# Fitting a minibinder to an aphid RNase H domain-containing protein

The surface covered by this binder was a largely hydrophobic patch of helices, rich in leucine and bordered by a tyrosine and a short glycine-proline-asparagine loop. It belonged to an RNase H domain-containing protein from Aphis craccivora. All structures and binding effects described here were computed, not measured.

Target sequence, possibly a single domain of the protein: MTKEEPTQCTVCGVTLTVKHIITECYQYSEELKKFNIPPNLYEALGPNSENTLNMLAFLKKSDLFTKI

Starting minibinder, 93 residues: SFAARVSMLLDYSLALAIGEEDDEEYNKLSSKEREKHYLAALKNFLTIAVKEDKKAKKSALNILKRQRKRAEKHFGKKYKDFFDKLEKIIKNA

Computed backbone of the complex, before any changes:
Amino acid sequence: MTKEEPTQCTVCGVTLTVKHIITECYQYSEELKKFNIPPNLYEALGPNSENTLNMLAFLKKSDLFTKI
Amino acid sequence: SFAARVSMLLDYSLALAIGEEDDEEYNKLSSKEREKHYLAALKNFLTIAVKEDKKAKKSALNILKRQRKRAEKHFGKKYKDFFDKLEKIIKNA
């Protein structure tokens, strides 16, 4: 089971989903705070330009996104 | 890659819009409101990414092409003008 397996969150041991990253994982929660990203999907994936800029910075800089 | 991570977010935003994923706030919205929320996110993520780094233009256009194909499979062609305008915005960025 190589690239066909879902990526796992190494801290929580569950499937690494956008929902898990934004709303559930305590390790990502600390990173999200550093980047001023709201911890809910509606606002994190919403039209606010500041949130989007911060999310893009998070996606670029975070080492927590393995295999993507 | 950064492009793959952006794609992952937009794929999930589309999944929320079409009811394949659940969220407490999204569940309060009509289908049309969820669609519009997804389209706004798509526009924001791609246009801001290109503003921040002009080298991202080709990746942003590729992401837009794939997202449009997937979105139109579910929504039909009712957002054709939105996608056409967004493509022009990114090309001219």

The binder's helices 1 and 3 supplied most of the interface, while helix 2 and its flanking loops lay against target L41 and Y42.

## Helix 5 and the middle of helix 3

K80S, in the binder's helix 5, left predicted binding about the same. Neither lysine nor serine made steady contact with the target, so the lost charge probably mattered little there. The starting design remained the running best.

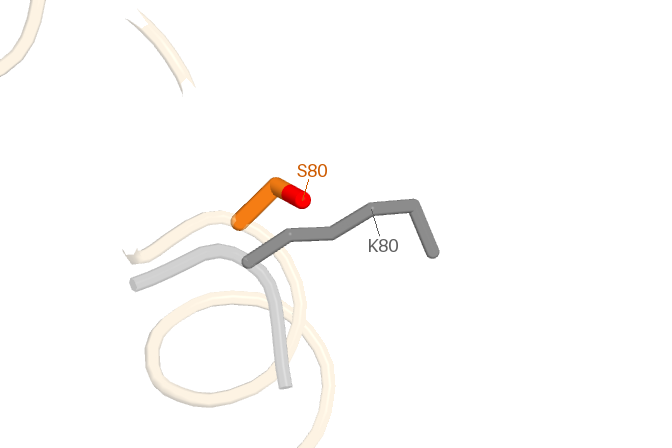
K80S, with the old side chain gray and the new one orange; target residues, blue in these close-ups, are too distant to appear here. The close-ups each come from a single predicted structure, whose polar contacts are dashed; the description keeps to bonds found in a majority of the models.

A40T, in helix 3, made no appreciable difference to predicted binding and was not kept. Threonine rested on target P47 as alanine had. Binder H37 and F45 picked up contacts with target L45, without evident benefit.

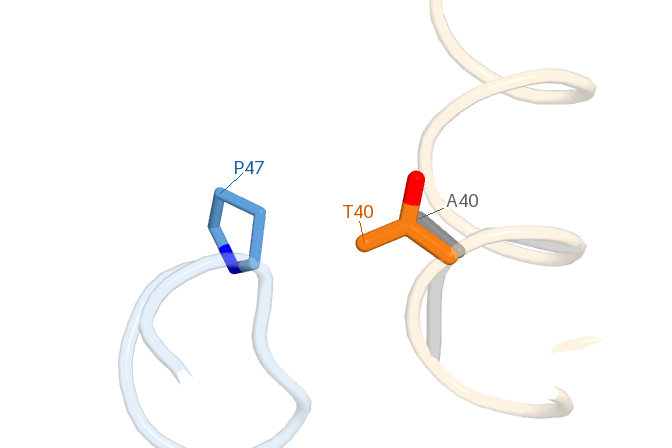
A40T beside target P47.

## The contact faces of helices 1 and 3

With Y12T, in helix 1, predicted binding was stronger. The tyrosine had touched target V18, K19 and L41, whereas threonine kept only V18, and the backbone of binder D22 gained a hydrogen bond to target K19. The smaller side chain may have let the neighboring binder loop settle against the target. This variant became the running best.

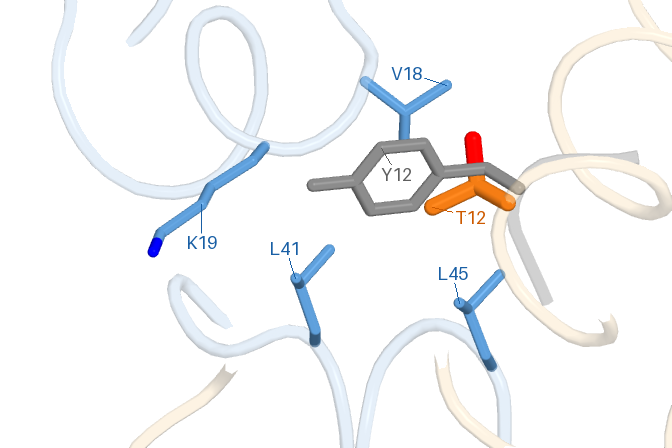
Y12T among target V18, K19, L41 and L45.

N44D, in helix 3, gave about the same predicted binding as the Y12T design and was set aside. Aspartate still touched target P47 but, lacking asparagine's amide donor, lost the hydrogen bond to its backbone. Contact with target T52 also went, as did a hydrogen bond from binder R5 to target I68. Apparently these interactions were dispensable.

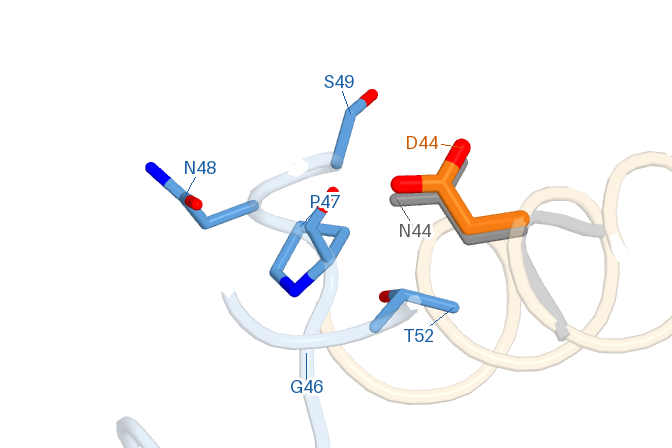
N44D with target G46, P47, N48, S49 and T52.

Predicted binding held level with S13L, in helix 1, so serine stayed. Leucine packed against target L45, which serine had only grazed. Meanwhile binder H37 lost its hydrogen bond to the backbone of target Y42, so gains and losses may have canceled.

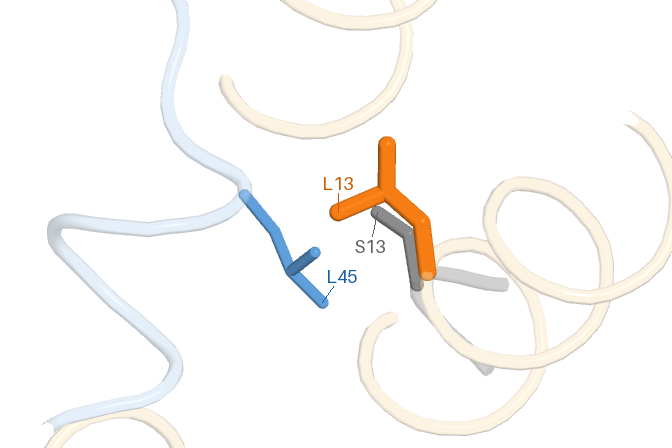
S13L next to target L45.

I48L, in helix 3, had no clear effect on predicted binding and was not adopted. Isoleucine had spanned target S49, T52, L53 and L56, and leucine reached all but L56. Similar size and hydrophobicity seemed sufficient despite the different branching.

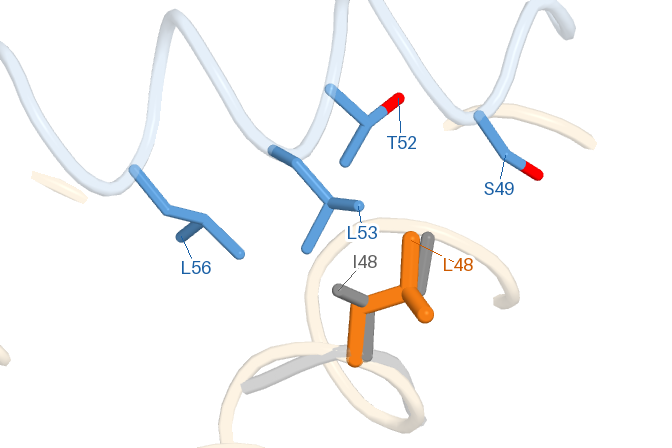
I48L facing target S49, T52, L53 and L56.

## Helix 1 and the adjoining loop

With L16F, in helix 1, predicted binding was weaker, and leucine was retained. Both side chains lay against target L41, but the variant lost the contact between binder E25 and target Y42. The larger, rigid ring may have fitted poorly and displaced the nearby part of helix 2.

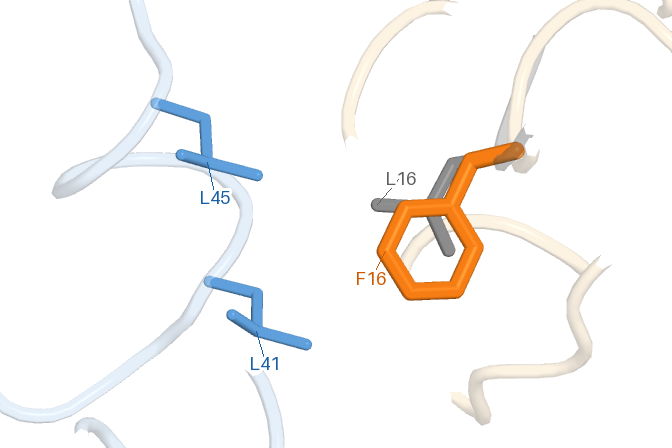
L16F alongside target L41 and L45.

D22K reversed a charge in the loop after helix 1 and left predicted binding essentially unchanged. The hydrogen bond to target K19 persisted, presumably because it came from the binder's backbone, which either residue could supply. The running best still carried Y12T alone.

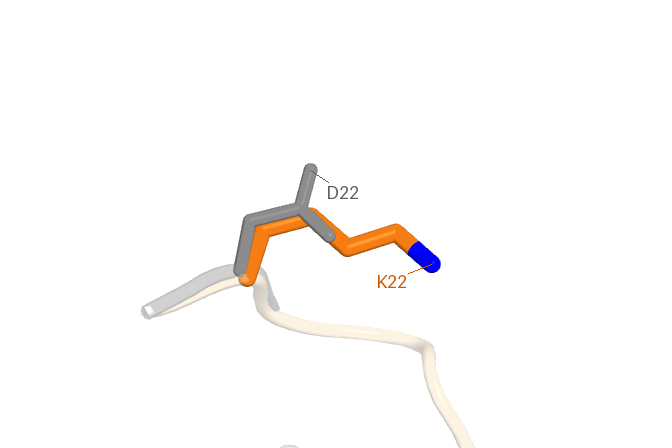
D22K, with no target residue near enough to show.

## The target's proline loop and flanking helices

N44Q, in helix 3, neither strengthened nor weakened predicted binding and was not kept. The longer amide preserved the hydrogen bond to the backbone of target P47 and added one to target S49. It gave up packing against target T52, however, and binder R5 lost its hydrogen bond to target I68, suggesting an even trade.

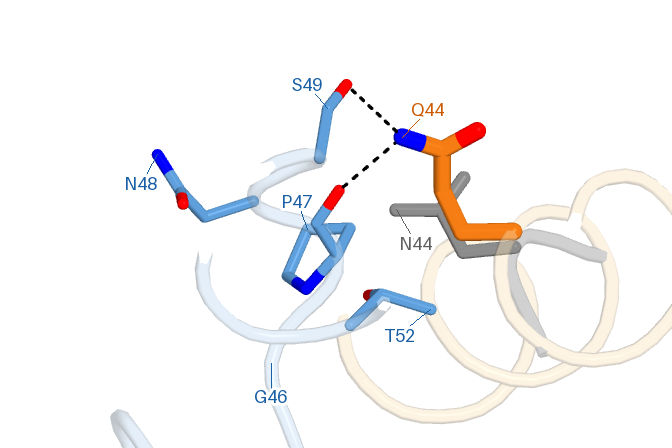
N44Q near target G46, P47, N48, S49 and T52.

For V6I, in helix 1, predicted binding was comparable to the running best, so valine stayed. Valine had only brushed target L56 and L59, while isoleucine's extra carbon brought it against L56. That added hydrophobic contact was perhaps too small to matter.

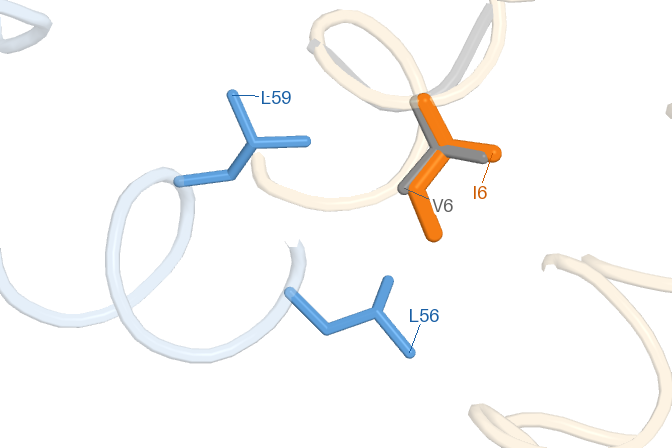
V6I opposite target L56 and L59.

L29M, in the loop before helix 3, produced no real change in predicted binding and was dropped. Flexible, nonpolar methionine covered target Y42 as leucine had. A salt bridge appeared elsewhere, between binder D53 and target K60, with no discernible reward.

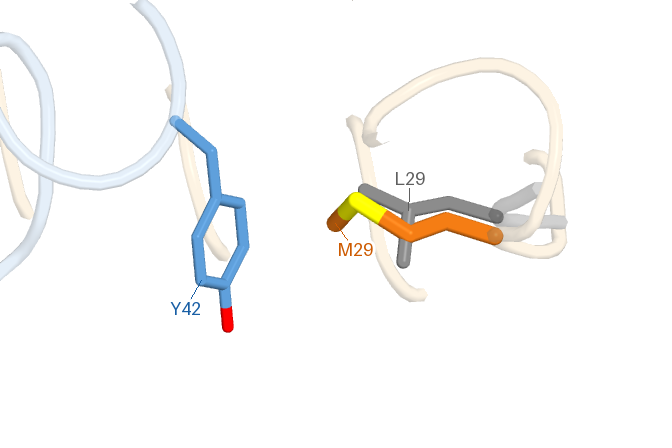
L29M beside target Y42.

Predicted binding was about the same after F45L, in helix 3, and phenylalanine was retained. The smaller leucine kept target T52 and L56 but lost M55, while binder N44 gained a hydrogen bond to target T52. An aliphatic side chain could apparently stand in for the ring on this patch.

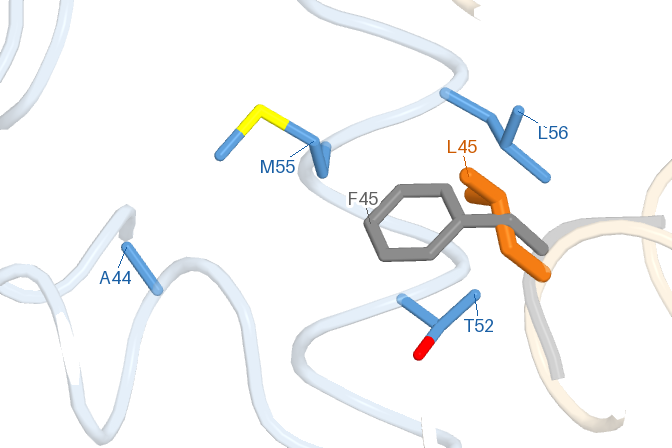
F45L with target A44, T52, M55 and L56.

N44F, in helix 3, also left predicted binding level and was not carried forward. The ring spread across target P47, N48, S49 and T52 but could not make asparagine's hydrogen bond. At the binder's N-terminus, S1 and R5 lost their hold on target I68. Broader packing may have offset those losses.

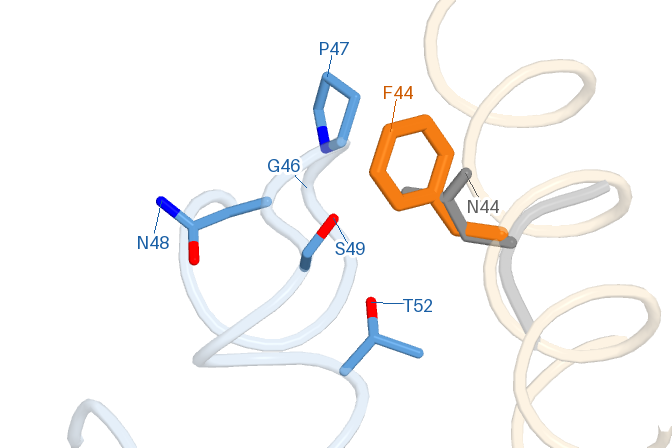
N44F alongside target G46, P47, N48, S49 and T52.

## Around target Y42 and K19

With H37Y, in helix 3, predicted binding was stronger. Tyrosine kept histidine's hydrogen bond to the backbone of target Y42 and its packing against target Y42 and G46, and it also reached target P47. Aromatic rings pack well against proline, which may explain the gain.

Nearby, binder A40, A41 and N44 gained contacts with target P47, G46 and S49, respectively, although these had also appeared in variants with unchanged predicted binding. Binder L29 lost touch with target Y42, and binder D22 lost its hydrogen bond to target K19. Y12T+H37Y became the running best.

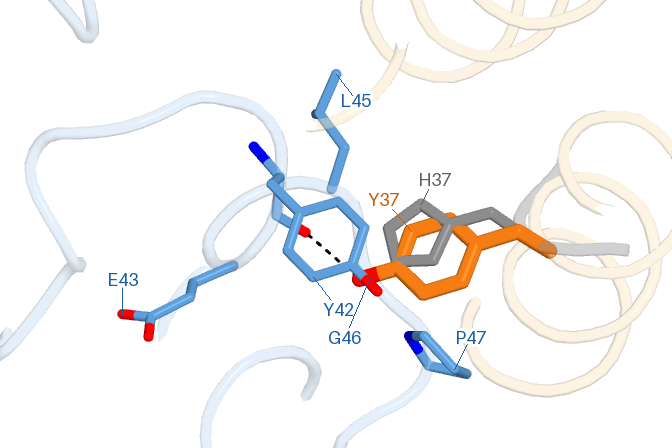
H37Y among target Y42, E43, L45, G46 and P47.

E25Q, in helix 2, roughly matched Y12T+H37Y in predicted binding and was not adopted. Glutamine leaned on target Y42 just as glutamate had, suggesting that this contact did not depend on the negative charge.

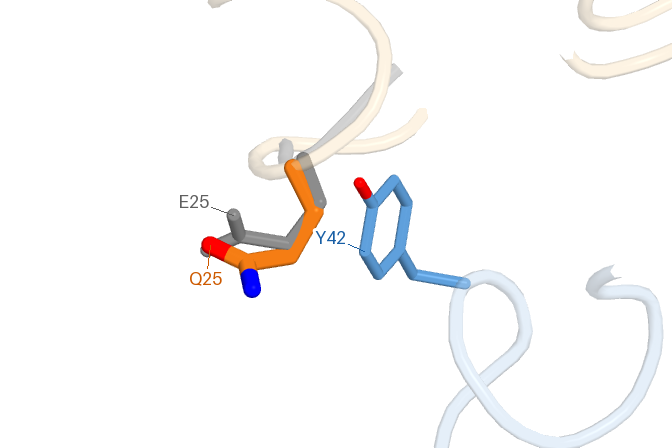
E25Q next to target Y42.

D22P, in the loop after helix 1, made little difference to predicted binding, so aspartate stayed. By then aspartate only skimmed target K19, and proline made no lasting target contact. Binder Y26 also lost its packing against target L41. The loop seemed to tolerate proline's restricted backbone.

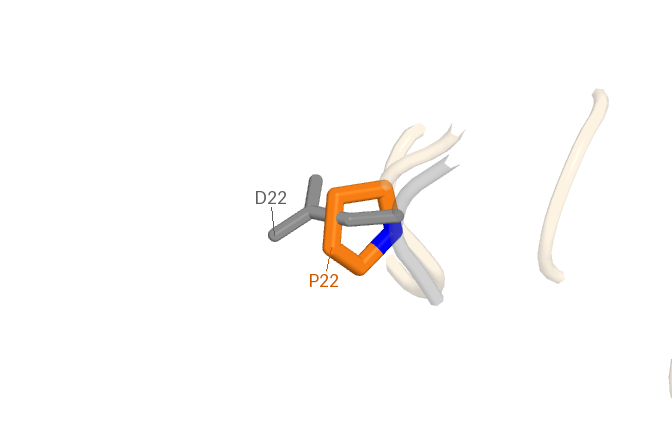
D22P, with no target residue within drawing distance.

## The whole interface

The best design overall was Y12T+H37Y, with stronger predicted binding than the starting minibinder.

Final sequence: SFAARVSMLLDTSLALAIGEEDDEEYNKLSSKEREKYYLAALKNFLTIAVKEDKKAKKSALNILKRQRKRAEKHFGKKYKDFFDKLEKIIKNA

Its interface was modelled with confidence. Binder T12 touched both V18 and L45 of the target in this model, and salt bridges joined binder E21 to target K19 and binder D53 to target K60.

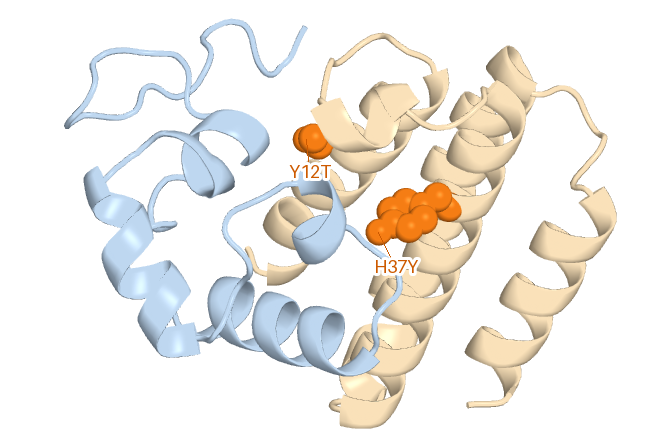
The final complex, with the target pale blue, the binder pale orange and the side chains changed by Y12T+H37Y as orange spheres.

## What the target surface wants

The predictions favored a hydrophobic face on helices 1 and 3. Binder F2, M8, L9, F45 and I48 together covered target V18, L45, L53, M55, L56 and L59, while binder R5 hydrogen-bonded to backbone near the target's C-terminus. Of these binder positions, only 45 and 48 were varied, and both accepted leucine. The importance of the others was inferred from contacts alone.

The clearest preferences in the binder were for compact threonine over tyrosine at position 12, facing target V18, and for tyrosine over histidine at position 37, where one side chain could bond to the backbone of target Y42 and reach target P47. Binder position 44 accepted amide, acidic and aromatic side chains alike, and positions 22 and 25 did not need their negative charge.

The predictions argued against aromatic bulk beside target L41, where both binder positions 12 and 16 did better with a smaller residue, threonine and leucine respectively. They also gave no reason to add packing for its own sake, since larger hydrophobic residues at binder positions 6, 13 and 44 touched more of the target without strengthening predicted binding.